The target is an ERCC4 domain-containing protein from a Chloroflexota bacterium.

Target sequence: MARKVLPSYTIIRDTREKPGYGFFWEKNMNPKRRPPICDGTITQTLKTGDYSLVGYEDILCIERKEDYAELWGNYAERDRFQDEMERMSTIKHKMVIIETQLTKDIFGLSPPQYKTSVPGRAMTRWLMSLTAKYGVPFIPAGACGKYMAQQFMEEIVRVEKDRWVEQSE

Starting minibinder: MTLEEAEKAYDDAAEAREAYFQDAQRKIKKAEKDGDDDEEYDVLKDLPPVHLELLSIFLKLVAAM

Backbone model:
């Protein structure tokens, strides 16, 4: 009787992601950690997003936004960003991680801490419209971004049983 | 809840957690510098519940806008 074995995984970092996360790979062997085990990160061109997994490129992408200034730039070039959102919409498991802390100024509740031509309410409205239109979740992660990204990838390995290597017992 | 009440609730919650986040950031930076993945992971694995609690309070403020 064969049964599927929970595999290890290898992270793909897109060639344009600089600097990127330093994930917990070879050192996930701490006995307090459970499978699946990270085998490390390779650098490879991805059609969409900043991170994926070897063997999961068609169903998993993570986009990293270092701060809200990057998002304001995306807002200024909405046509280009919409093309990326359309590509992400076709990917089963997807997430945009925003690493900066939420501040009241980004939602128009206090004066902005940095110069921008876009009011916070417009940014909020735009992000919600992208979520509604393309199904892409925007996750304000603060300092948790690396951890959440790796946990998301690990959980995808756990749920995508059709991609596991079958093994005799 | 009024906007003023929601804003005070968020400000109070953020202030109450500030020392924890600062301590966690210091530990994370030290663990990264030392290449101590086990310590870095242990600190980071405990952050999401605290971060999500604060985010929940923040979203109530957004809802009061």
């Amino acid at each position: 009787m064969a049964r599927k074995v929970l595999p290890s995984y290898t992270i793909i970092r897109d060639t344009r992601e600089k600097p990127g996360y330093g994930f917990f790979w070879e050192k996930n062997m701490n006995p307090k950690r459970r499978p699946p085990i990270c085998d490390g990160t390779i650098t490879q061109t991805l059609k969409t997003g900043d991170y994926s997994l070897v063997g999961y490129e068609d169903i998993l992408c993570i986009e990293r936004k270092e701060d809200y200034a990057e998002l304001w730039g995306n807002y200024a070039e909405r046509d280009r960003f919409q093309d990326e959102m359309e590509r992400m919409s076709t990917i089963k498991h997807k997430m945009v991680i925003i690493e900066t802390q939420l501040t009241k100024d980004i939602f128009g509740l206090s004066p902005p801490q940095y110069k921008t031509s876009v009011p916070g309410r417009a940014m909020t409205r735009w992000l919600m419209s992208l979520t509604a239109k393309y199904g892409v979740p925007f996750i304000p992660a603060g300092a948790c971004g690396k951890y959440m990204a790796q946990q998301f990838m690990e959980e995808i390995v756990r749920v995508e049983k059709d991609r596991w290597v079958e093994q005799s017992e | 809840m009024t906007l003023e009440e929601a804003e005070k609730a968020y400000d109070d919650a953020a202030e109450a957690r500030e020392a924890y986040f600062q301590d966690a950031q210091r530990k994370i930076k030290k663990a990264e510098k030392d290449g101590d993945d086990d310590e870095e992971y242990d600190v980071l694995k405990d952050l999401p519940p605290v971060h999500l609690e604060l985010l929940s309070i923040f979203l109530k403020l957004v809802a009061a806008m």

All structures and binding outcomes described here are predicted, not measured.

The first mutant of the binder combines p.Asp38Glu, p.Glu40His and p.Leu61Glu in helix 2. In the starting design, which serves as the reference, Asp38 hydrogen-bonds to target Asn30, Glu40 touches target Phe24 and pairs with Lys146, and Leu61 meets target Lys104 and Leu109. Predicted binding is reduced. No reliable complex emerges, possibly because a salt bridge and nonpolar packing are given up together.

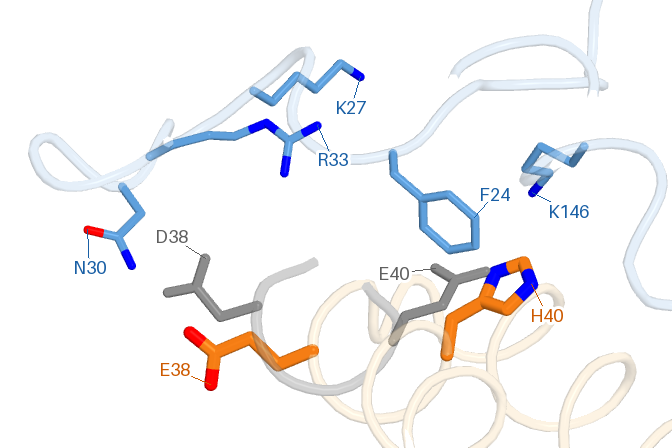
Binder p.Glu40His and p.Asp38Glu near target Phe24, Asn30 and Lys146, with old side chains gray, new ones orange and target residues blue. The close-ups each come from a single predicted structure, whose polar contacts are dashed; the description keeps to bonds found in a majority of the models.

The substitutions p.Asp37Glu and p.Glu40Lys alter an aspartate that grazes target Phe23, Phe24 and Trp25, and the glutamate paired with target Lys146. Computed binding goes down. The binder's placement is uncertain, but a lysine facing another lysine could well repel it.

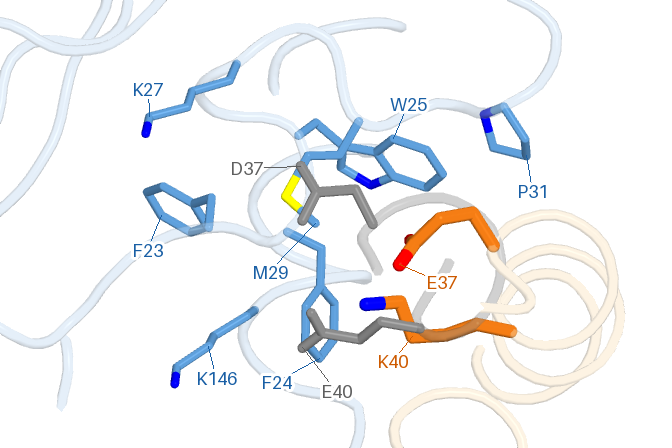
Binder p.Glu40Lys and p.Asp37Glu near target Phe24, Trp25 and Lys146.

On its own, p.Tyr41Gln removes a helix 2 ring that rests against target Phe24 and Tyr147. The mutant is inferior by the score. It docks unconvincingly, suggesting that a flexible amide cannot replace a broad ring against these aromatic partners.

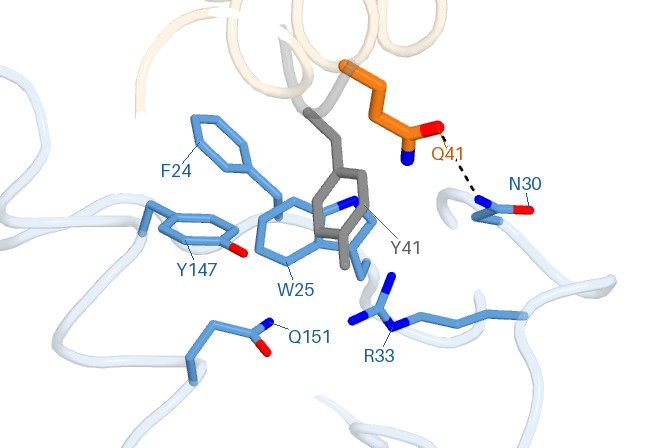
Binder p.Tyr41Gln beside target Phe24 and Tyr147.

Next, p.Glu40Ile, p.Tyr41Asn and p.Leu61Asp replace the partners of target Phe24, Lys146 and Tyr147 at one end of helix 2, and of target Lys104 and Leu109 at the other. Predicted binding is reduced. With no dependable model, lost charge pairing and lost packing are both plausible causes.

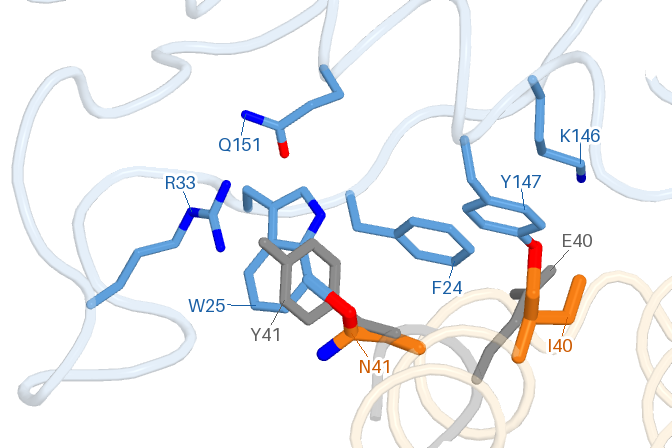
Binder p.Tyr41Asn and p.Glu40Ile near target Phe24, Lys146 and Tyr147.

In p.Asp38Tyr, p.Tyr41Gln and p.Leu47Met, the outgoing residues touch target Asn30, the Phe24 and Tyr147 pair, and Cys144, respectively. Computed binding goes down. The new contacts cannot be placed, though glutamine at binder position 41, already unfavorable alone, may be explanation enough.

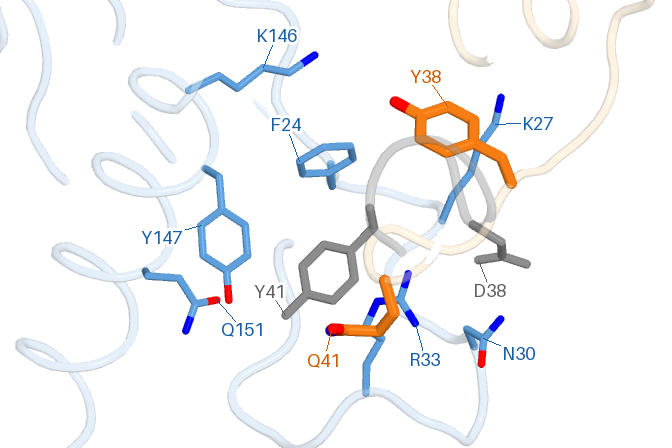
Binder p.Tyr41Gln and p.Asp38Tyr, overlaid on the reference pose, near target Phe24, Asn30 and Tyr147.

Another mutant carries p.Glu32Arg, p.Gly35Ala and p.Met65Val. Binder Glu32, in helix 1, pairs with target Lys146; loop residue Gly35 has no lasting partner; and terminal Met65 touches target Phe107, Leu109 and Arg121. It is inferior by the score, with no well-defined docking. Placing a positive charge near target Lys146 is again a suspect.

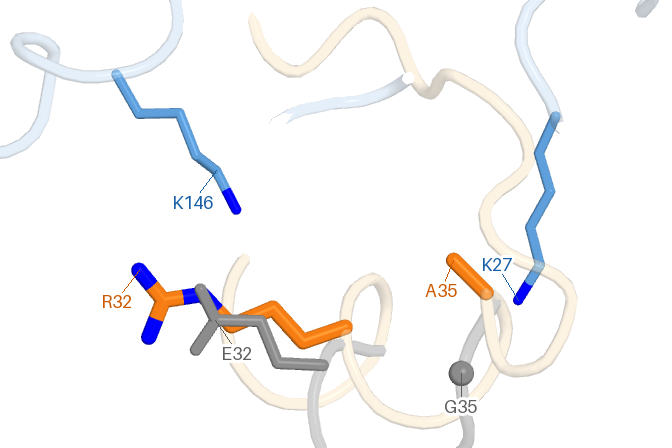
Binder p.Glu32Arg and p.Gly35Ala, overlaid on the reference pose, near target Lys27 and Lys146.

The pair p.Tyr41Ser and p.Val62Phe shrinks the residue against target Phe24 and Tyr147 and enlarges one against target Phe107. Predicted binding is reduced, and the complex is unresolved. Like glutamine and asparagine, serine probably cannot stand in for the ring, although the added phenylalanine may also crowd its site.

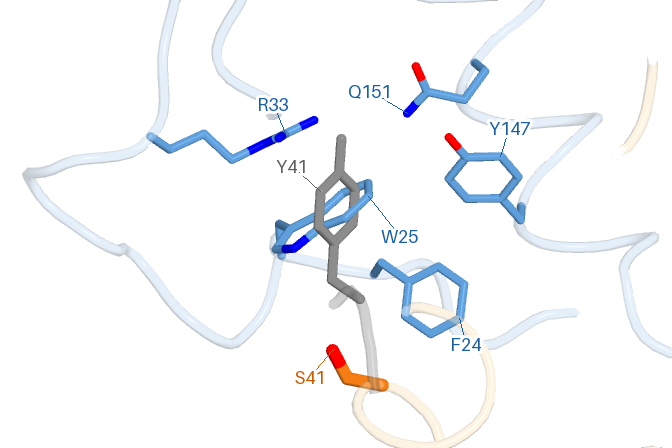
Binder p.Tyr41Ser beside target Phe24 and Tyr147.

Still on the starting design come p.Leu44Gln, p.His51Gln and p.Met65Leu. Leu44 contacts target Phe24 and Tyr147; His51 hydrogen-bonds to the backbone of target Pro140 and touches Ala141 and Cys144; Met65 meets target Phe107, Leu109 and Arg121. Computed binding goes up sharply, and this mutant becomes the reference.

Binder Gln44 lies against target Cys144 and Tyr147, hydrogen-bonding to the latter's backbone. Binder Gln51 touches target Gln101 and bonds to the Ala141 backbone, while binder Leu65 keeps target Leu109 and binder Phe21 also reaches Gln101. Glutamine's amide suits exposed backbone groups, which may explain the gain, but no substitution is tested alone.

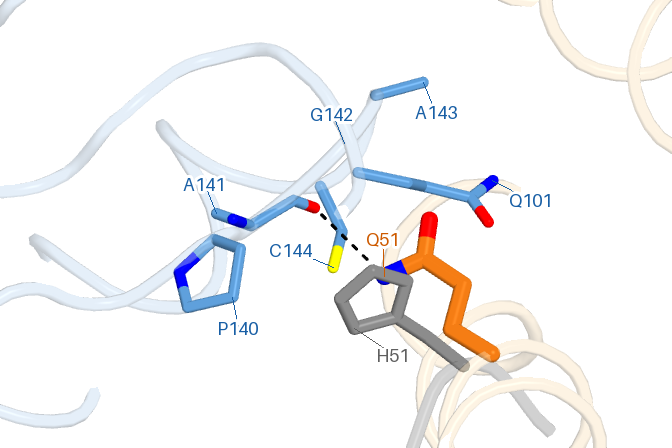
Binder p.His51Gln among target Gln101, Pro140 and Ala141.

The substitution p.Tyr41Phe removes just the hydroxyl from a ring now touching target Phe24, Trp25 and Tyr147. The mutant is far inferior by the score. Phenylalanine keeps those partners, while binder Gln51 loses its packing with target Gln101. These contacts hardly explain so large a drop.

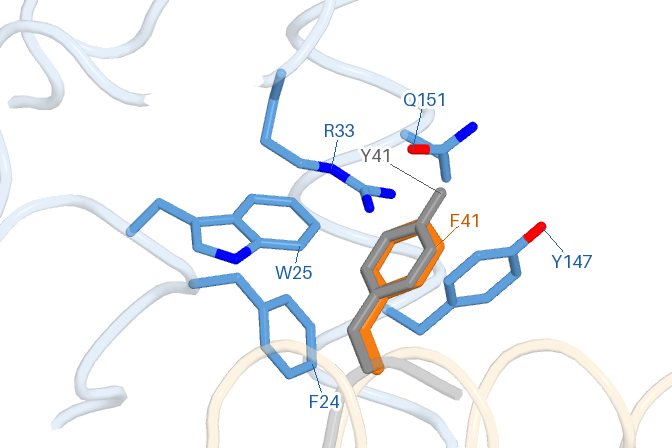
Binder p.Tyr41Phe near target Phe24, Trp25 and Tyr147.

With p.Asp11Glu and p.Lys60Arg, the changes fall on a helix 1 acid paired with target Lys104 and a helix 2 lysine without a stable partner. Predicted binding is reduced. Neither binder Glu11 nor Glu7 retains a bridge to Lys104, so the longer acid may disturb the local geometry in this background.

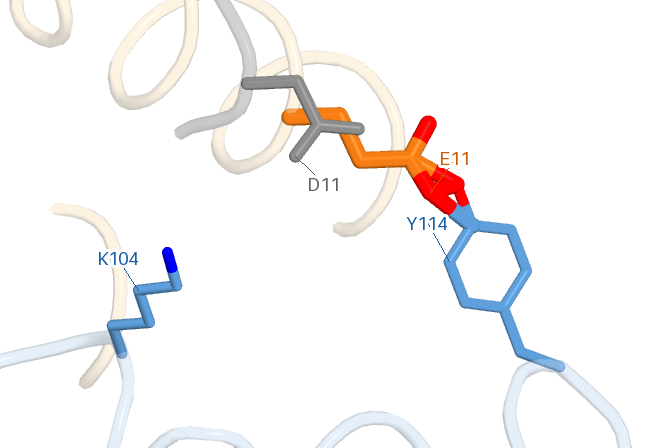
Binder p.Asp11Glu near target Lys104 and Tyr114.

The next mutant joins p.Ala14Val, at a helix 1 site with no persistent contact, to p.Asp38Glu, where the aspartate hydrogen-bonds to target Trp25. Computed binding goes down. Glu38 only brushes Trp25, and binder Phe21 leaves target Gln101. The shorter acid probably positions that hydrogen bond better, though valine may share the blame.

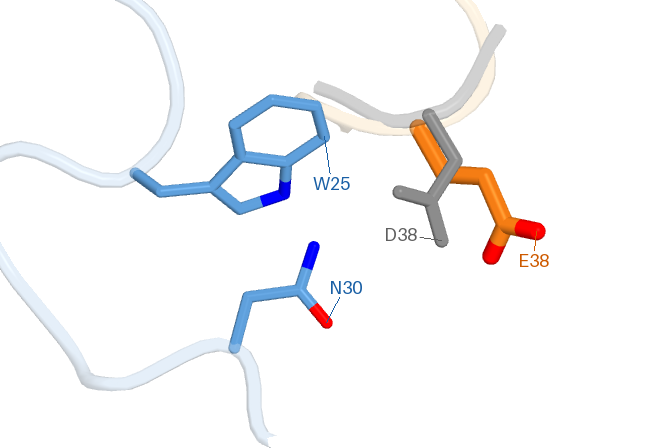
Binder p.Asp38Glu beside target Trp25 and Asn30.

In p.Tyr10Phe, p.Asp38Glu and p.Leu47His, the tyrosine touches target Lys104, the aspartate bonds to target Trp25, and the leucine covers target Ala143 and Cys144. The combination is inferior by the score. Phe10 adds target Leu102 and Thr103, but Glu38 shifts to target Met29 and His47 loses Ala143. Binder Glu7 and Glu32 also lose their salt bridges, and these losses seem to outweigh the added packing.

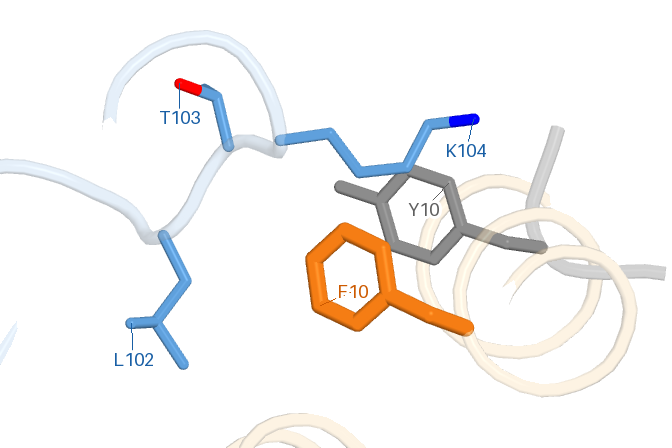
Binder p.Tyr10Phe against target Leu102, Thr103 and Lys104.

Both p.Tyr10Phe and p.Asp11Glu, at residues engaging target Lys104, return alongside p.Lys45Ala, which trims a side chain resting on target Tyr147. Predicted binding is improved, and all three are carried forward. Phe10 spans target Leu102 to Lys104, Glu11 both touches and bridges to Lys104, and Ala45 keeps Tyr147. Binder Gln51 now hydrogen-bonds to target Gln101 and the Pro140 backbone instead of Ala141. The first two substitutions each appeared in a losing mutant, so the accompanying changes seem to matter.

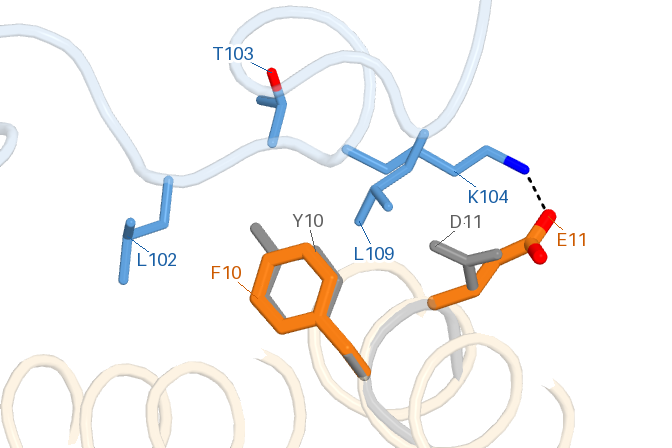
Binder p.Tyr10Phe and p.Asp11Glu near target Leu102, Thr103 and Lys104, with the old binder overlaid on the new pose.

Tested singly, p.Leu47His replaces the leucine over target Ala143 and Cys144. Computed binding goes down steeply. Histidine keeps only Cys144; binder Tyr41 loses a hydrogen bond to target Gln151, and binder Leu55 leaves target Pro140. A polar ring apparently fits this small nonpolar patch poorly.

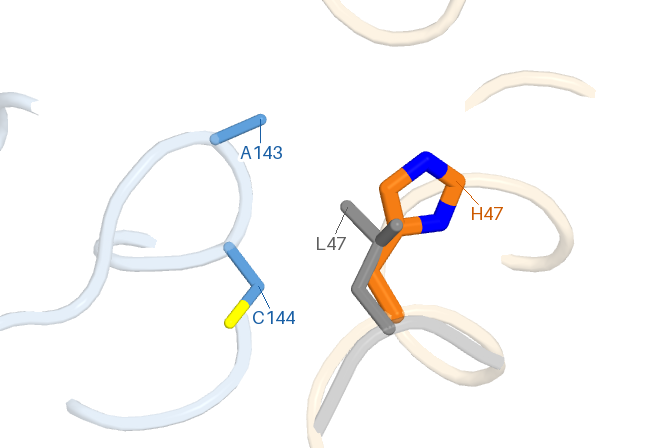
Binder p.Leu47His over target Ala143 and Cys144.

Now p.Tyr41Phe accompanies p.Leu55Phe. The tyrosine contacts target Phe24, Trp25 and Tyr147 and bonds to Gln151, while the leucine, further along helix 2, meets target Leu102 and Pro140. The mutant is superior by the score and becomes the reference. Phe41 touches target Phe24, Met29, Pro36 and Tyr147, Phe55 keeps the leucine's partners, and the backbone of binder Leu65 bonds to target Arg125. Fuller packing by Phe55 is a plausible cause, since Phe41 alone fared badly, but that test used a different background.

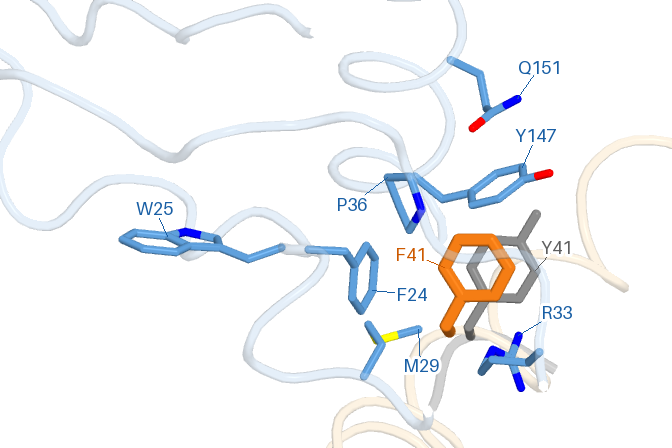
Binder p.Tyr41Phe among target Phe24, Met29, Pro36 and Tyr147.

The reversions p.Phe41Tyr and p.Phe55Leu, facing the target's Phe24 and Leu102 patches respectively, are combined with p.Ala45Arg beside target Tyr147. Predicted binding is reduced. Tyr41 trades target Met29 and Pro36 for Trp25, the other two positions keep their partners, and binder Glu15 loses a salt bridge to target Lys104. Undoing the previous gain may suffice, leaving arginine's effect unclear.

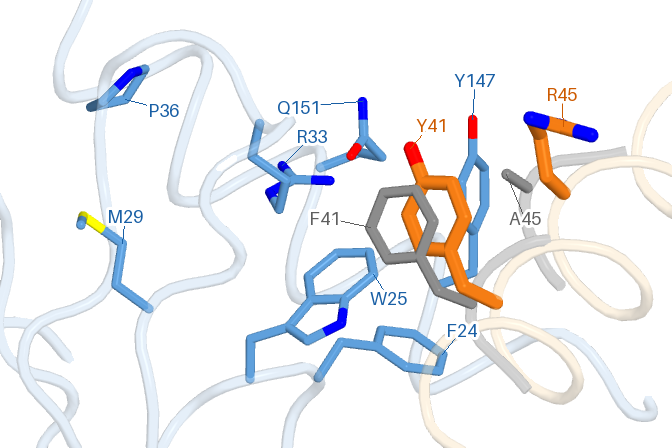
Binder p.Phe41Tyr and p.Ala45Arg near target Phe24, Trp25 and Tyr147.

The substitutions p.Phe21Tyr, p.Phe41His and p.Leu54Val alter the partners of target Gln101, the Phe24 and Tyr147 patch, and Leu102, respectively. The result is far inferior by the score. Those contacts survive, but binder Phe10 and Ala14 lose target Ile106 and Thr103, and binder Gln51 loses its backbone partner. A more polar ring and a shorter aliphatic side chain may loosen the overall fit.

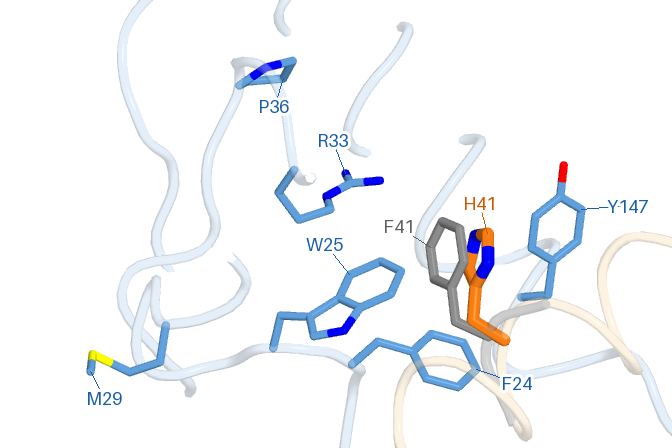
Binder p.Phe41His near target Phe24, Trp25 and Tyr147.

In p.Pro48Glu, the outgoing proline sits within helix 2 against target Cys144 and Tyr147. Computed binding goes up, and the substitution is kept. Glu48 lies along target Tyr147 and Met148, binder Glu32 pairs with target Lys146, and binder Phe58 gains target Ile106. Glu48 makes no salt bridge, so the benefit may come from longer reach or a more regular helix without proline.

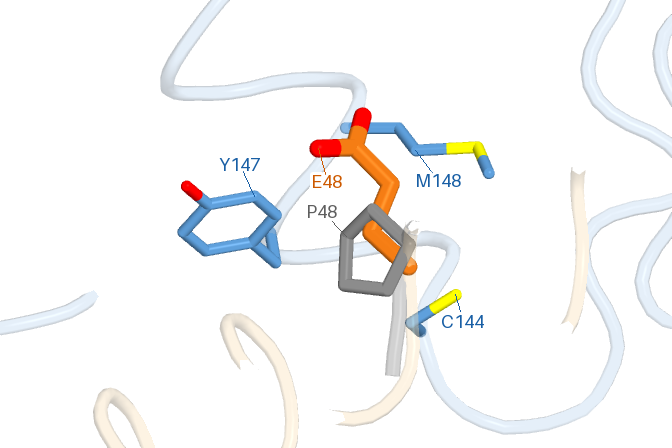
Binder p.Pro48Glu near target Cys144, Tyr147 and Met148.

The pair p.Glu40Phe and p.Phe58Leu replaces the acid engaging target Phe24 and Lys146, and a ring nestled among target Leu102, Ile106, Phe107 and Thr124. Predicted binding is greatly reduced. No trustworthy arrangement is found; a missing salt bridge, an underfilled hydrophobic site or both could be responsible.

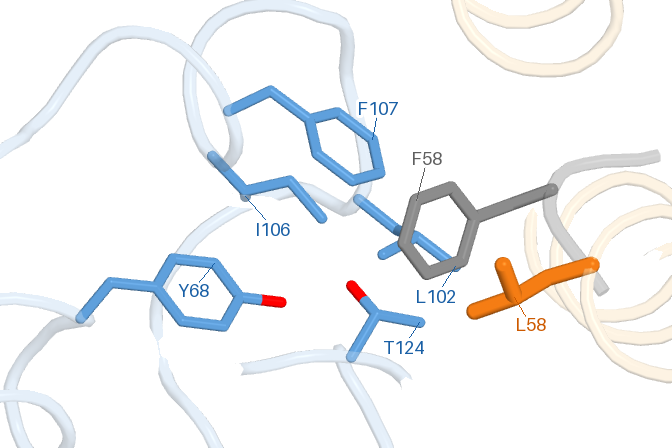
Binder p.Phe58Leu among target Leu102, Ile106, Phe107 and Thr124.

The best design is therefore the reference that acquired p.Pro48Glu, far superior to the start by the score. It also carries p.Tyr10Phe, p.Asp11Glu, p.Tyr41Phe, p.Leu44Gln, p.Lys45Ala, p.His51Gln, p.Leu55Phe and p.Met65Leu.

Final sequence: MTLEEAEKAFEDAAEAREAYFQDAQRKIKKAEKDGDDDEEFDVQADLEPVQLELFSIFLKLVAAL

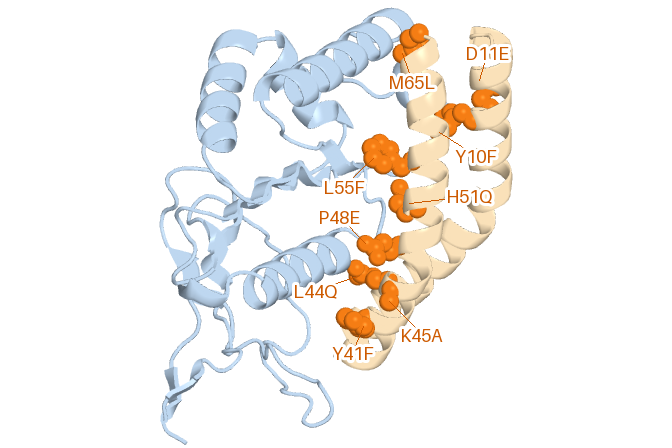
The final complex, with the target pale blue, the binder pale orange and side chains that differ from the start as orange spheres.

The predictions favor a binder whose second helix carries most of the interface. It offers an aromatic ring at position 41 to target Phe24 and Tyr147, with tyrosine or phenylalanine preferred according to context, and leucine at 47 to target Ala143 and Cys144. Phenylalanines at 55 and 58, joined by one at 10 from helix 1, cover the nonpolar surface around target Leu102. Glutamines at 44 and 51 hydrogen-bond to the target backbone, and glutamate is preferred to proline at 48. Acids at 32 and 40 face target Lys146, those at 11 and 15 face target Lys104, and aspartate at 38 reaches target Trp25 and Asn30.

The predictions disfavor glutamine at binder position 41 and histidine at 47. Less certainly, because the evidence comes from combined substitutions, they also argue against asparagine, serine or histidine at 41, glutamate at 38, a smaller side chain at 58, and any loss or reversal of the negative charges facing target Lys146.